User: The target is the molybdopterin synthase sulfur carrier subunit from the Bacteroidota/Chlorobiota group, and the binder is an antibody Fv.

Target sequence: MGGSGGPLKIRVRLFASARELAGFETRELELPADGTLEDVWRQLESVNPAFERWKESTRFAVNQEYVRGGLRLRDGDEVAVLPPVSGG

Starting design: VH: QVQLVQSGAEVKKPGSSVKVSCKASGYTFSIYPISWVRQAPGQGLEWMGRIVPSIDITNYAQKFQGRVTITADKSTSTAYMELSSLRSEDTAVYYCARGGNTPGSGHALDYWGQGTTVTVSS VL: QSVLTQPPSASGTPGQRVTISCSGSSSNIGYYGVNWYQQLPGTAPKLLIYDDNKRPRGVPDRFSGSKSGTSASLAISGLQSEDEADYYCAAAFDNEYGIVFGGGIKLTVL

This is the structural model for those sequences.
Amino acid sequence: MGGSGGPLKIRVRLFASARELAGFETRELELPADGTLEDVWRQLESVNPAFERWKESTRFAVNQEYVRGGLRLRDGDEVAVLPPVSGG
Amino acid sequence: QVQLVQSGAEVKKPGSSVKVSCKASGYTFSIYPISWVRQAPGQGLEWMGRIVPSIDITNYAQKFQGRVTITADKSTSTAYMELSSLRSEDTAVYYCARGGNTPGSGHALDYWGQGTTVTVSS
Amino acid sequence: QSVLTQPPSASGTPGQRVTISCSGSSSNIGYYGVNWYQQLPGTAPKLLIYDDNKRPRGVPDRFSGSKSGTSASLAISGLQSEDEADYYCAAAFDNEYGIVFGGGIKLTVL
């Protein structure tokens, strides 16, 4: 899909309270060609504005490795969204 | 320059359906939400639903659940809103509007189409 | 059936400061940012303020927003005749996708 010079196609996997807040566990997400984890976060905020409050406490993993928000993504990457573990 | 251009006015009979198009230009279509908002004559604004094309998620206001379908065609940068089982009280101007892409702005509607008048009469 | 309440009308004279109110609840204005829209007669609404108090590019600084608890205000200083319009507050609401609008307030410039 993303090989035509268009946007990146990545897979987003949401865990714990993030899954509940978004209403899905896994979806394909389209990003700009130069997309980063910050862009993933902005799309989650578009999905549910409640995500705004979790930005500083949420961790990411790309292809099962913990990463920072400035990482450039590649077509086909899997991004895990890991909110803080709450005592429930 | 961001532009949302909607299809032309429609006159419909009760019980039929209408599908309004909203062609976007001047930005990366898929990463901004598109909402549909209607305004009956002399009335306020009423949110109907929205789509986030980048992740293909839709949400509808409870009032319209089961009657409204919102879709997007990323290849043509066009969003659509279809409203079925039309009644006279569905007579309104229907707007498409884009959500923002700055922190905290995804539900702020920063650019609006010109509106499409739908008249439902027998 | 707006869950955001606005007075139906307001008025002012050129040069004055006018404040327009919007009341909501902890599940909308009390939790999410408030947006304000201006609608001139016969036109589409225009975003005037977002996230309580931020102005989009091109909106003059004589428009300002504020929020306290579940109440929000739009202030217009240096009122001009072209400010005669309908003004809507809006917000997302808790744990549901959606936008709720206030009933709108018609501002008349005398």

Where does the antibody sit?

Advisor: It covers a target strand running from R27 to L31, the nearby loop residues F24 and P32, and a mostly helical stretch from R42 to R53. All structures and outcomes here are computed rather than measured, so real binding may differ. Numbering is sequential along each chain and follows no antibody scheme.

User: With the starting design as the parent, what does heavy-chain G104A/S105L do?

Advisor: It is expected to reduce affinity sharply. Both CDR-H3 residues only graze target E52, with the glycine also near target E45, and the variant cannot be placed reliably. The loop may need glycine's flexibility or lack room for leucine, but the effects cannot be separated.

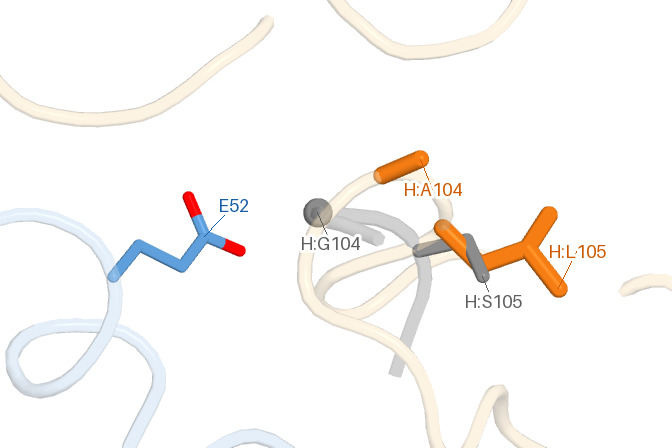
Heavy-chain G104A/S105L overlaid on the parent's pose near target E52, with old side chains gray, new ones orange and target residues blue. Each close-up shows one of several predicted models, with close polar atoms joined by dashes; the text goes by what most predictions agree on, which may be fewer bonds.

User: What about heavy-chain S30H?

Advisor: This swap is predicted to be very damaging. The CDR-H1 serine lightly touches target E30 and Q43, while histidine leaves the binding mode uncertain. A ring may be too bulky there.

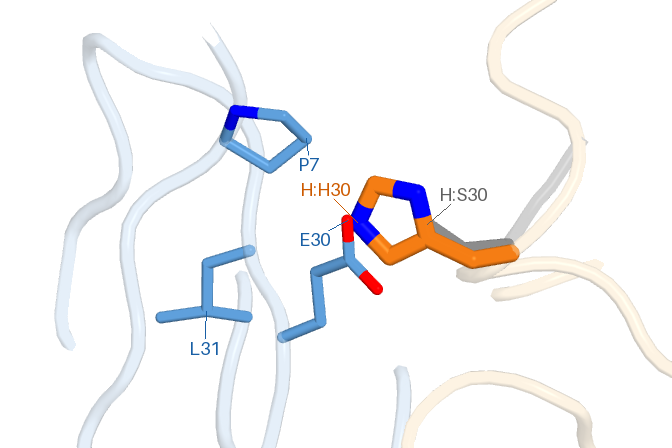
Heavy-chain S30H on the parent's pose, with target P7, E30 and L31.

User: And light-chain Y31W?

Advisor: The modelled interface deteriorates severely. This CDR-L1 tyrosine rests against target R53 and hydrogen-bonds to it through its own backbone. Tryptophan yields no dependable complex, perhaps because its larger ring fits poorly.

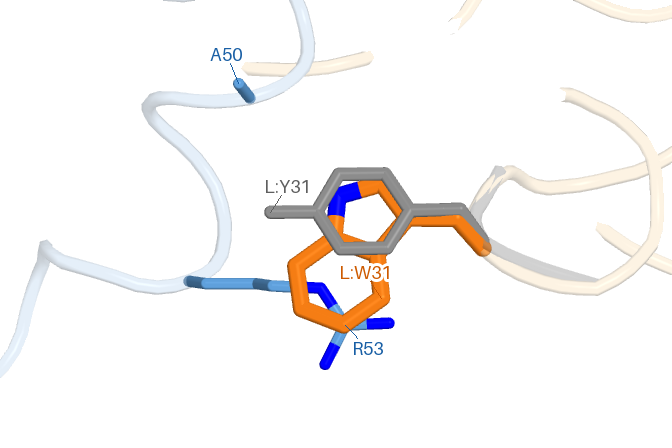
Light-chain Y31W on the parent's pose, beside target A50 and R53.

User: How does heavy-chain S54D fare together with light-chain Y32N?

Advisor: The pair is predicted to diminish binding greatly. Heavy-chain S54, in CDR-H2, makes a backbone-to-backbone hydrogen bond with target E30 and also bonds to target Q43. Light-chain Y32 lies against target P49 and A50. The variant has no clear placement. Aspartate could repel the glutamate, and asparagine gives up an aromatic surface, so either might be responsible.

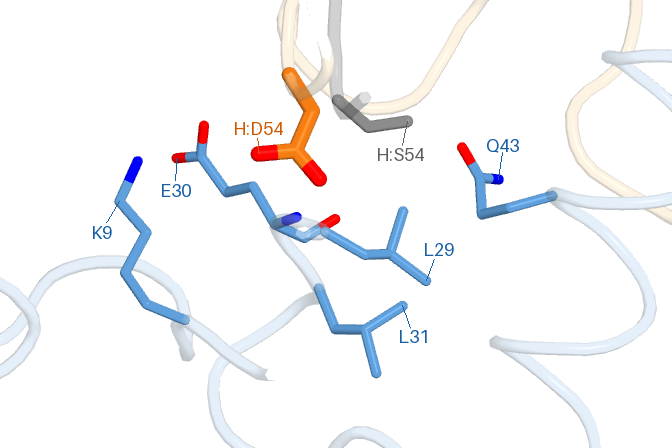
Heavy-chain S54D on the parent's pose, among target K9, L29, E30, L31 and Q43.

User: What happens with heavy-chain T102Y?

Advisor: It is predicted to be harmful. The CDR-H3 threonine just brushes target R42, and with tyrosine the antibody's position is uncertain. So faint a contact does not explain the loss.

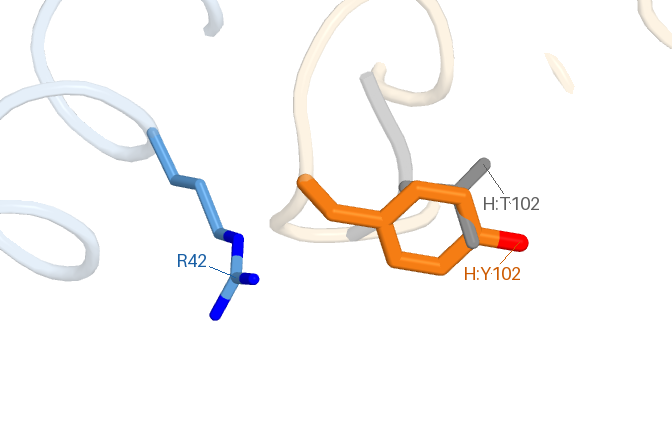
Heavy-chain T102Y beside target R42.

User: How about heavy-chain S30D?

Advisor: Aspartate is expected to reduce affinity substantially. Serine's light contact with target E30 and Q43 gives way to an unreliable complex. Repulsion from target E30 could contribute, though it would not account for histidine.

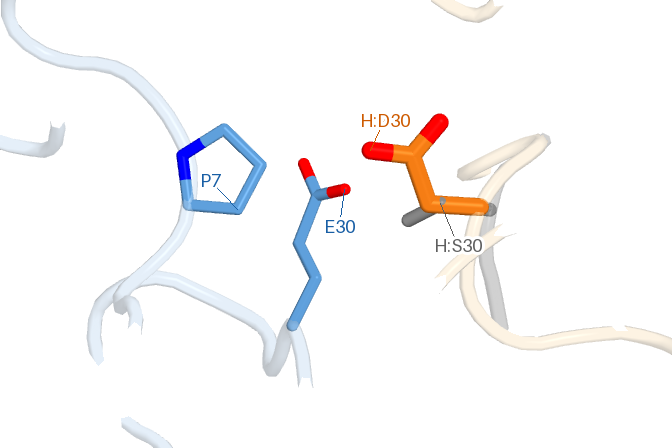
Heavy-chain S30D on the parent's pose, with target P7 and E30.

User: What does heavy-chain S54R/G104S do?

Advisor: This design is predicted to be highly damaging. No trustworthy arrangement emerges. Arginine may crowd the spot where serine bonds to target E30 and Q43, or losing glycine may strain CDR-H3. Neither swap is isolated.

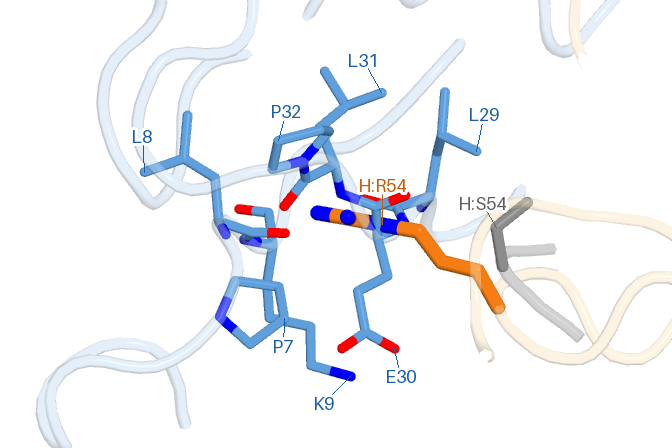
Heavy-chain S54R on the parent's pose, with target P7 to K9 and L29 to P32.

User: And heavy-chain S30K?

Advisor: Lysine is predicted to diminish binding steeply. Although its charge complements target E30, which serine skims, the complex is poorly defined. With histidine, aspartate and lysine all faring badly, the position probably needs something small and neutral.

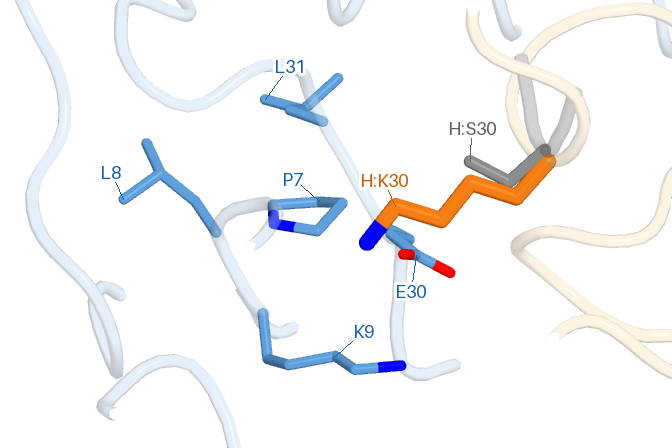
Heavy-chain S30K on the parent's pose, near target P7, L8, K9, E30 and L31.

User: What comes of heavy-chain I31T?

Advisor: The modelled interface deteriorates badly. This CDR-H1 isoleucine presses against target P32 and Q43, and its backbone hydrogen-bonds to the latter. The smaller, more polar threonine gives no settled placement, suggesting that hydrophobic bulk matters here.

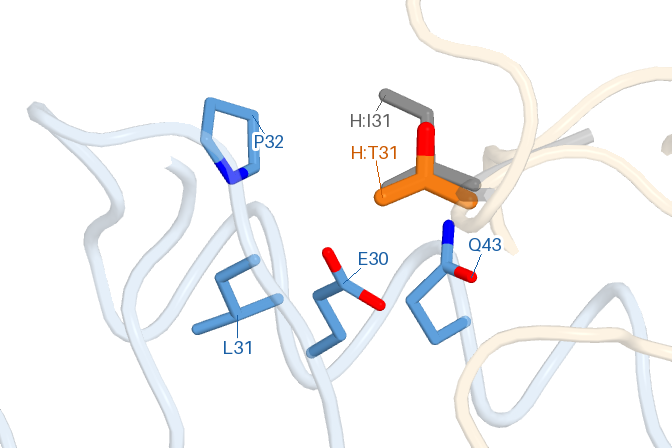
Heavy-chain I31T on the parent's pose, with target E30, L31, P32 and Q43.

User: What about light-chain Y97A?

Advisor: It is expected to enhance affinity, and this design becomes the parent. The CDR-L3 tyrosine lies against target V47 and N48, whereas alanine only grazes target V47 and P49. Reduced contact does not itself explain a gain, but removing the ring may let the surrounding loops settle better.

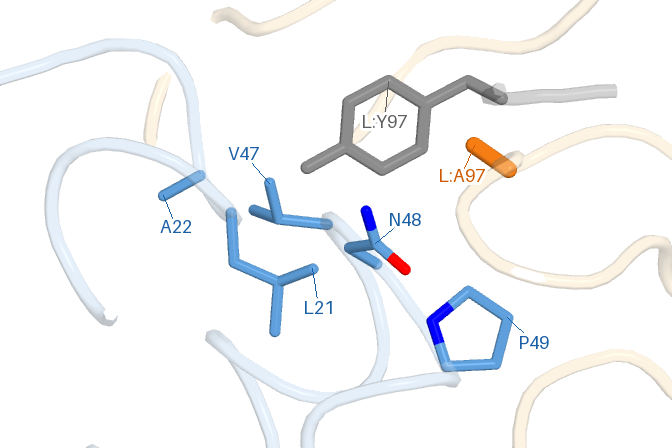
Light-chain Y97A with target L21, A22, V47, N48 and P49.

User: How does heavy-chain I57V fare?

Advisor: It is predicted to be harmless, leaving binding about the same. Valine meets the same target residues as the CDR-H2 isoleucine, namely F24, R27 and V47, and heavy-chain V52 gains contact with target V47. Either branched hydrophobic residue seems adequate. The parent keeps isoleucine.

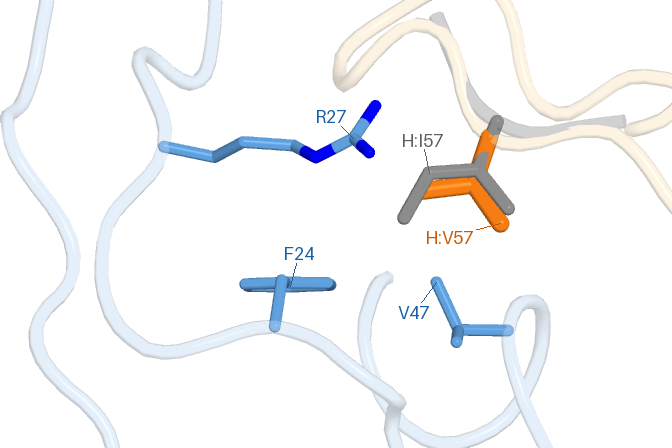
Heavy-chain I57V with target F24, R27 and V47.

User: And heavy-chain I57E?

Advisor: Glutamate is predicted to be very harmful. It could in principle pair with target R27, but the antibody has no reliable placement. The likely cost is putting a charge against target F24 and V47, where isoleucine and valine offer a nonpolar surface.

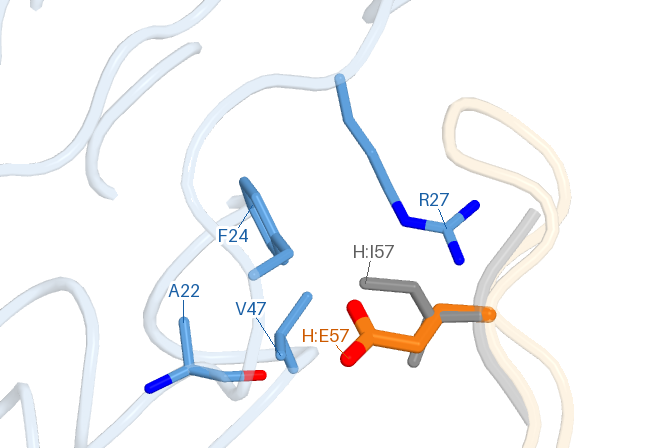
Heavy-chain I57E on the parent's pose, with target A22, F24, R27 and V47.

User: What happens with heavy-chain P33H/G100H?

Advisor: Together they are expected to reduce affinity greatly. The CDR-H1 proline sits against target S46, which the CDR-H3 glycine scarcely reaches. With both histidines, the binding mode is unclear. Either ring could crowd that spot or reshape its loop.

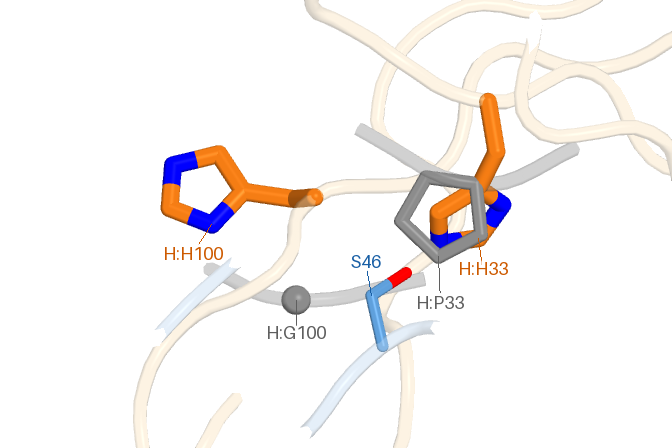
Heavy-chain P33H/G100H around target S46.

User: How about heavy-chain I31F?

Advisor: The modelled interface improves, making this design the parent, with light-chain Y97A retained. Phenylalanine keeps the contact with target P32 and the backbone hydrogen bond to target Q43, while its packing shifts from target Q43 to E30 and L31. A broader hydrophobic face plausibly suits this strand, consistent with threonine's result.

Elsewhere, heavy-chain V52 meets target V47, and heavy-chain H107 touches target S46 and bonds to the backbone of target E45. Heavy-chain K74 loses its packing against target E30, and the backbone of light-chain Y31 loses its bond to target R53.

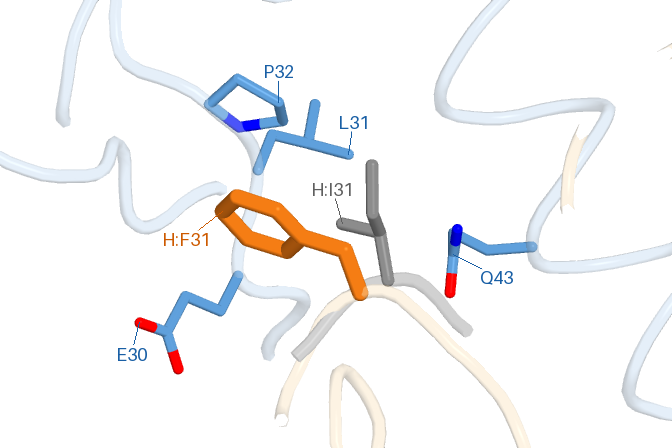
Heavy-chain I31F with target E30, L31, P32 and Q43.

User: What does heavy-chain I57V do together with light-chain Y31N?

Advisor: The combination is predicted to boost binding, and both swaps pass into the parent. Valine preserves the contacts with target F24, R27 and V47. Asparagine still leans on target R53 but lacks tyrosine's hydrogen bond to that residue's backbone. Light-chain Y32 trades a bond to the backbone of target A50 for packing against it, and loses contact with target E52. Heavy-chain R50 loses its bond to the backbone of target V47.

These contacts do not readily explain the gain. Valine's earlier neutrality points toward asparagine, but that was in a different parent, so the credit stays with the pair.

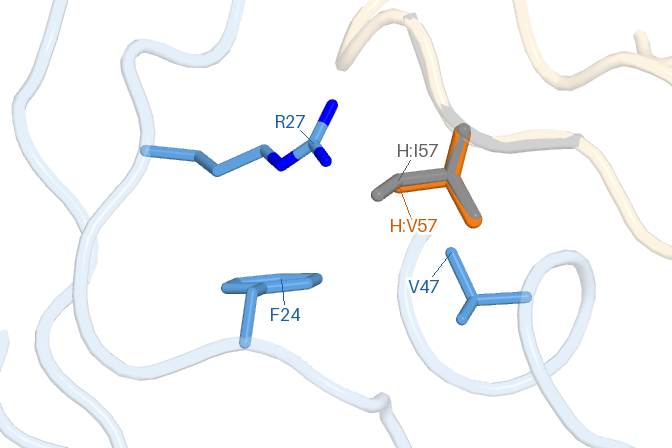
Heavy-chain I57V beside target F24, R27 and V47.

User: And light-chain Y32E?

Advisor: This swap is predicted to be severely damaging. The CDR-L1 tyrosine covers target P49 and A50 and hydrogen-bonds to target R53, whereas glutamate offers only a salt bridge to that arginine. Light-chain N31 and A92 lose their packing against target R53 and P49 respectively, and heavy-chain I55 loses its backbone bond to target R27.

New contacts form from heavy-chain G104 to target E52 and from light-chain N95 to target L21 and N48, but apparently they cannot replace the ring's packing. The parent stands.

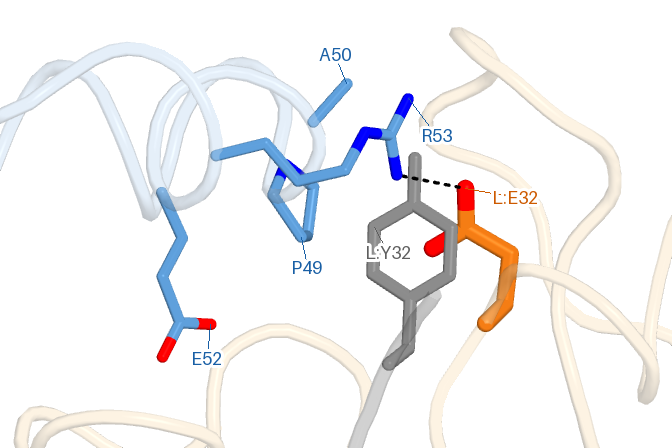
Light-chain Y32E with target P49, A50, E52 and R53.

User: Which design comes out best overall?

Advisor: The one carrying heavy-chain I31F/I57V and light-chain Y31N/Y97A. Together these swaps are expected to enhance affinity greatly over the start, and the interface is predicted with confidence.

Its sequence: VH: QVQLVQSGAEVKKPGSSVKVSCKASGYTFSFYPISWVRQAPGQGLEWMGRIVPSIDVTNYAQKFQGRVTITADKSTSTAYMELSSLRSEDTAVYYCARGGNTPGSGHALDYWGQGTTVTVSS VL: QSVLTQPPSASGTPGQRVTISCSGSSSNIGNYGVNWYQQLPGTAPKLLIYDDNKRPRGVPDRFSGSKSGTSASLAISGLQSEDEADYYCAAAFDNEAGIVFGGGIKLTVL

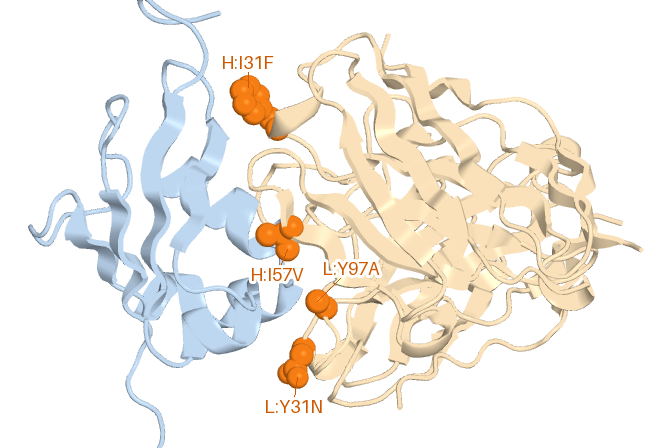
The whole final complex, with the target pale blue, the binder pale orange and side chains that differ from the start as orange spheres.

User: What does this target want from a binder?

Advisor: Along the target's strand, the predictions favor hydrophobic packing around a set of hydrogen bonds. Heavy-chain F31 supplies an aromatic face for target E30 to P32, while the branched heavy-chain I55 and V57 cover target F24 and R27. Small, neutral serines fit at heavy-chain 30 and 54, both bonding to target E30, which also forms a salt bridge with heavy-chain K74.

On the helical side, heavy-chain P33, R50 and V52 hold target S46, and heavy-chain H107 bonds to target E52. The predictions favor an aromatic ring at light-chain 32 over target P49 and A50, and a small residue at light-chain 97 beside target N48. Light-chain N31 and D94 meet target R53.

They disfavor bulk or charge at heavy-chain 30, a small polar residue at heavy-chain 31, tryptophan at light-chain 31, and glutamate in place of the packing residues at heavy-chain 57 or light-chain 32, even with a target arginine nearby. Designs that enlarge heavy-chain P33, S54 or the small CDR-H3 residues also fare poorly, though most of that evidence comes from paired swaps.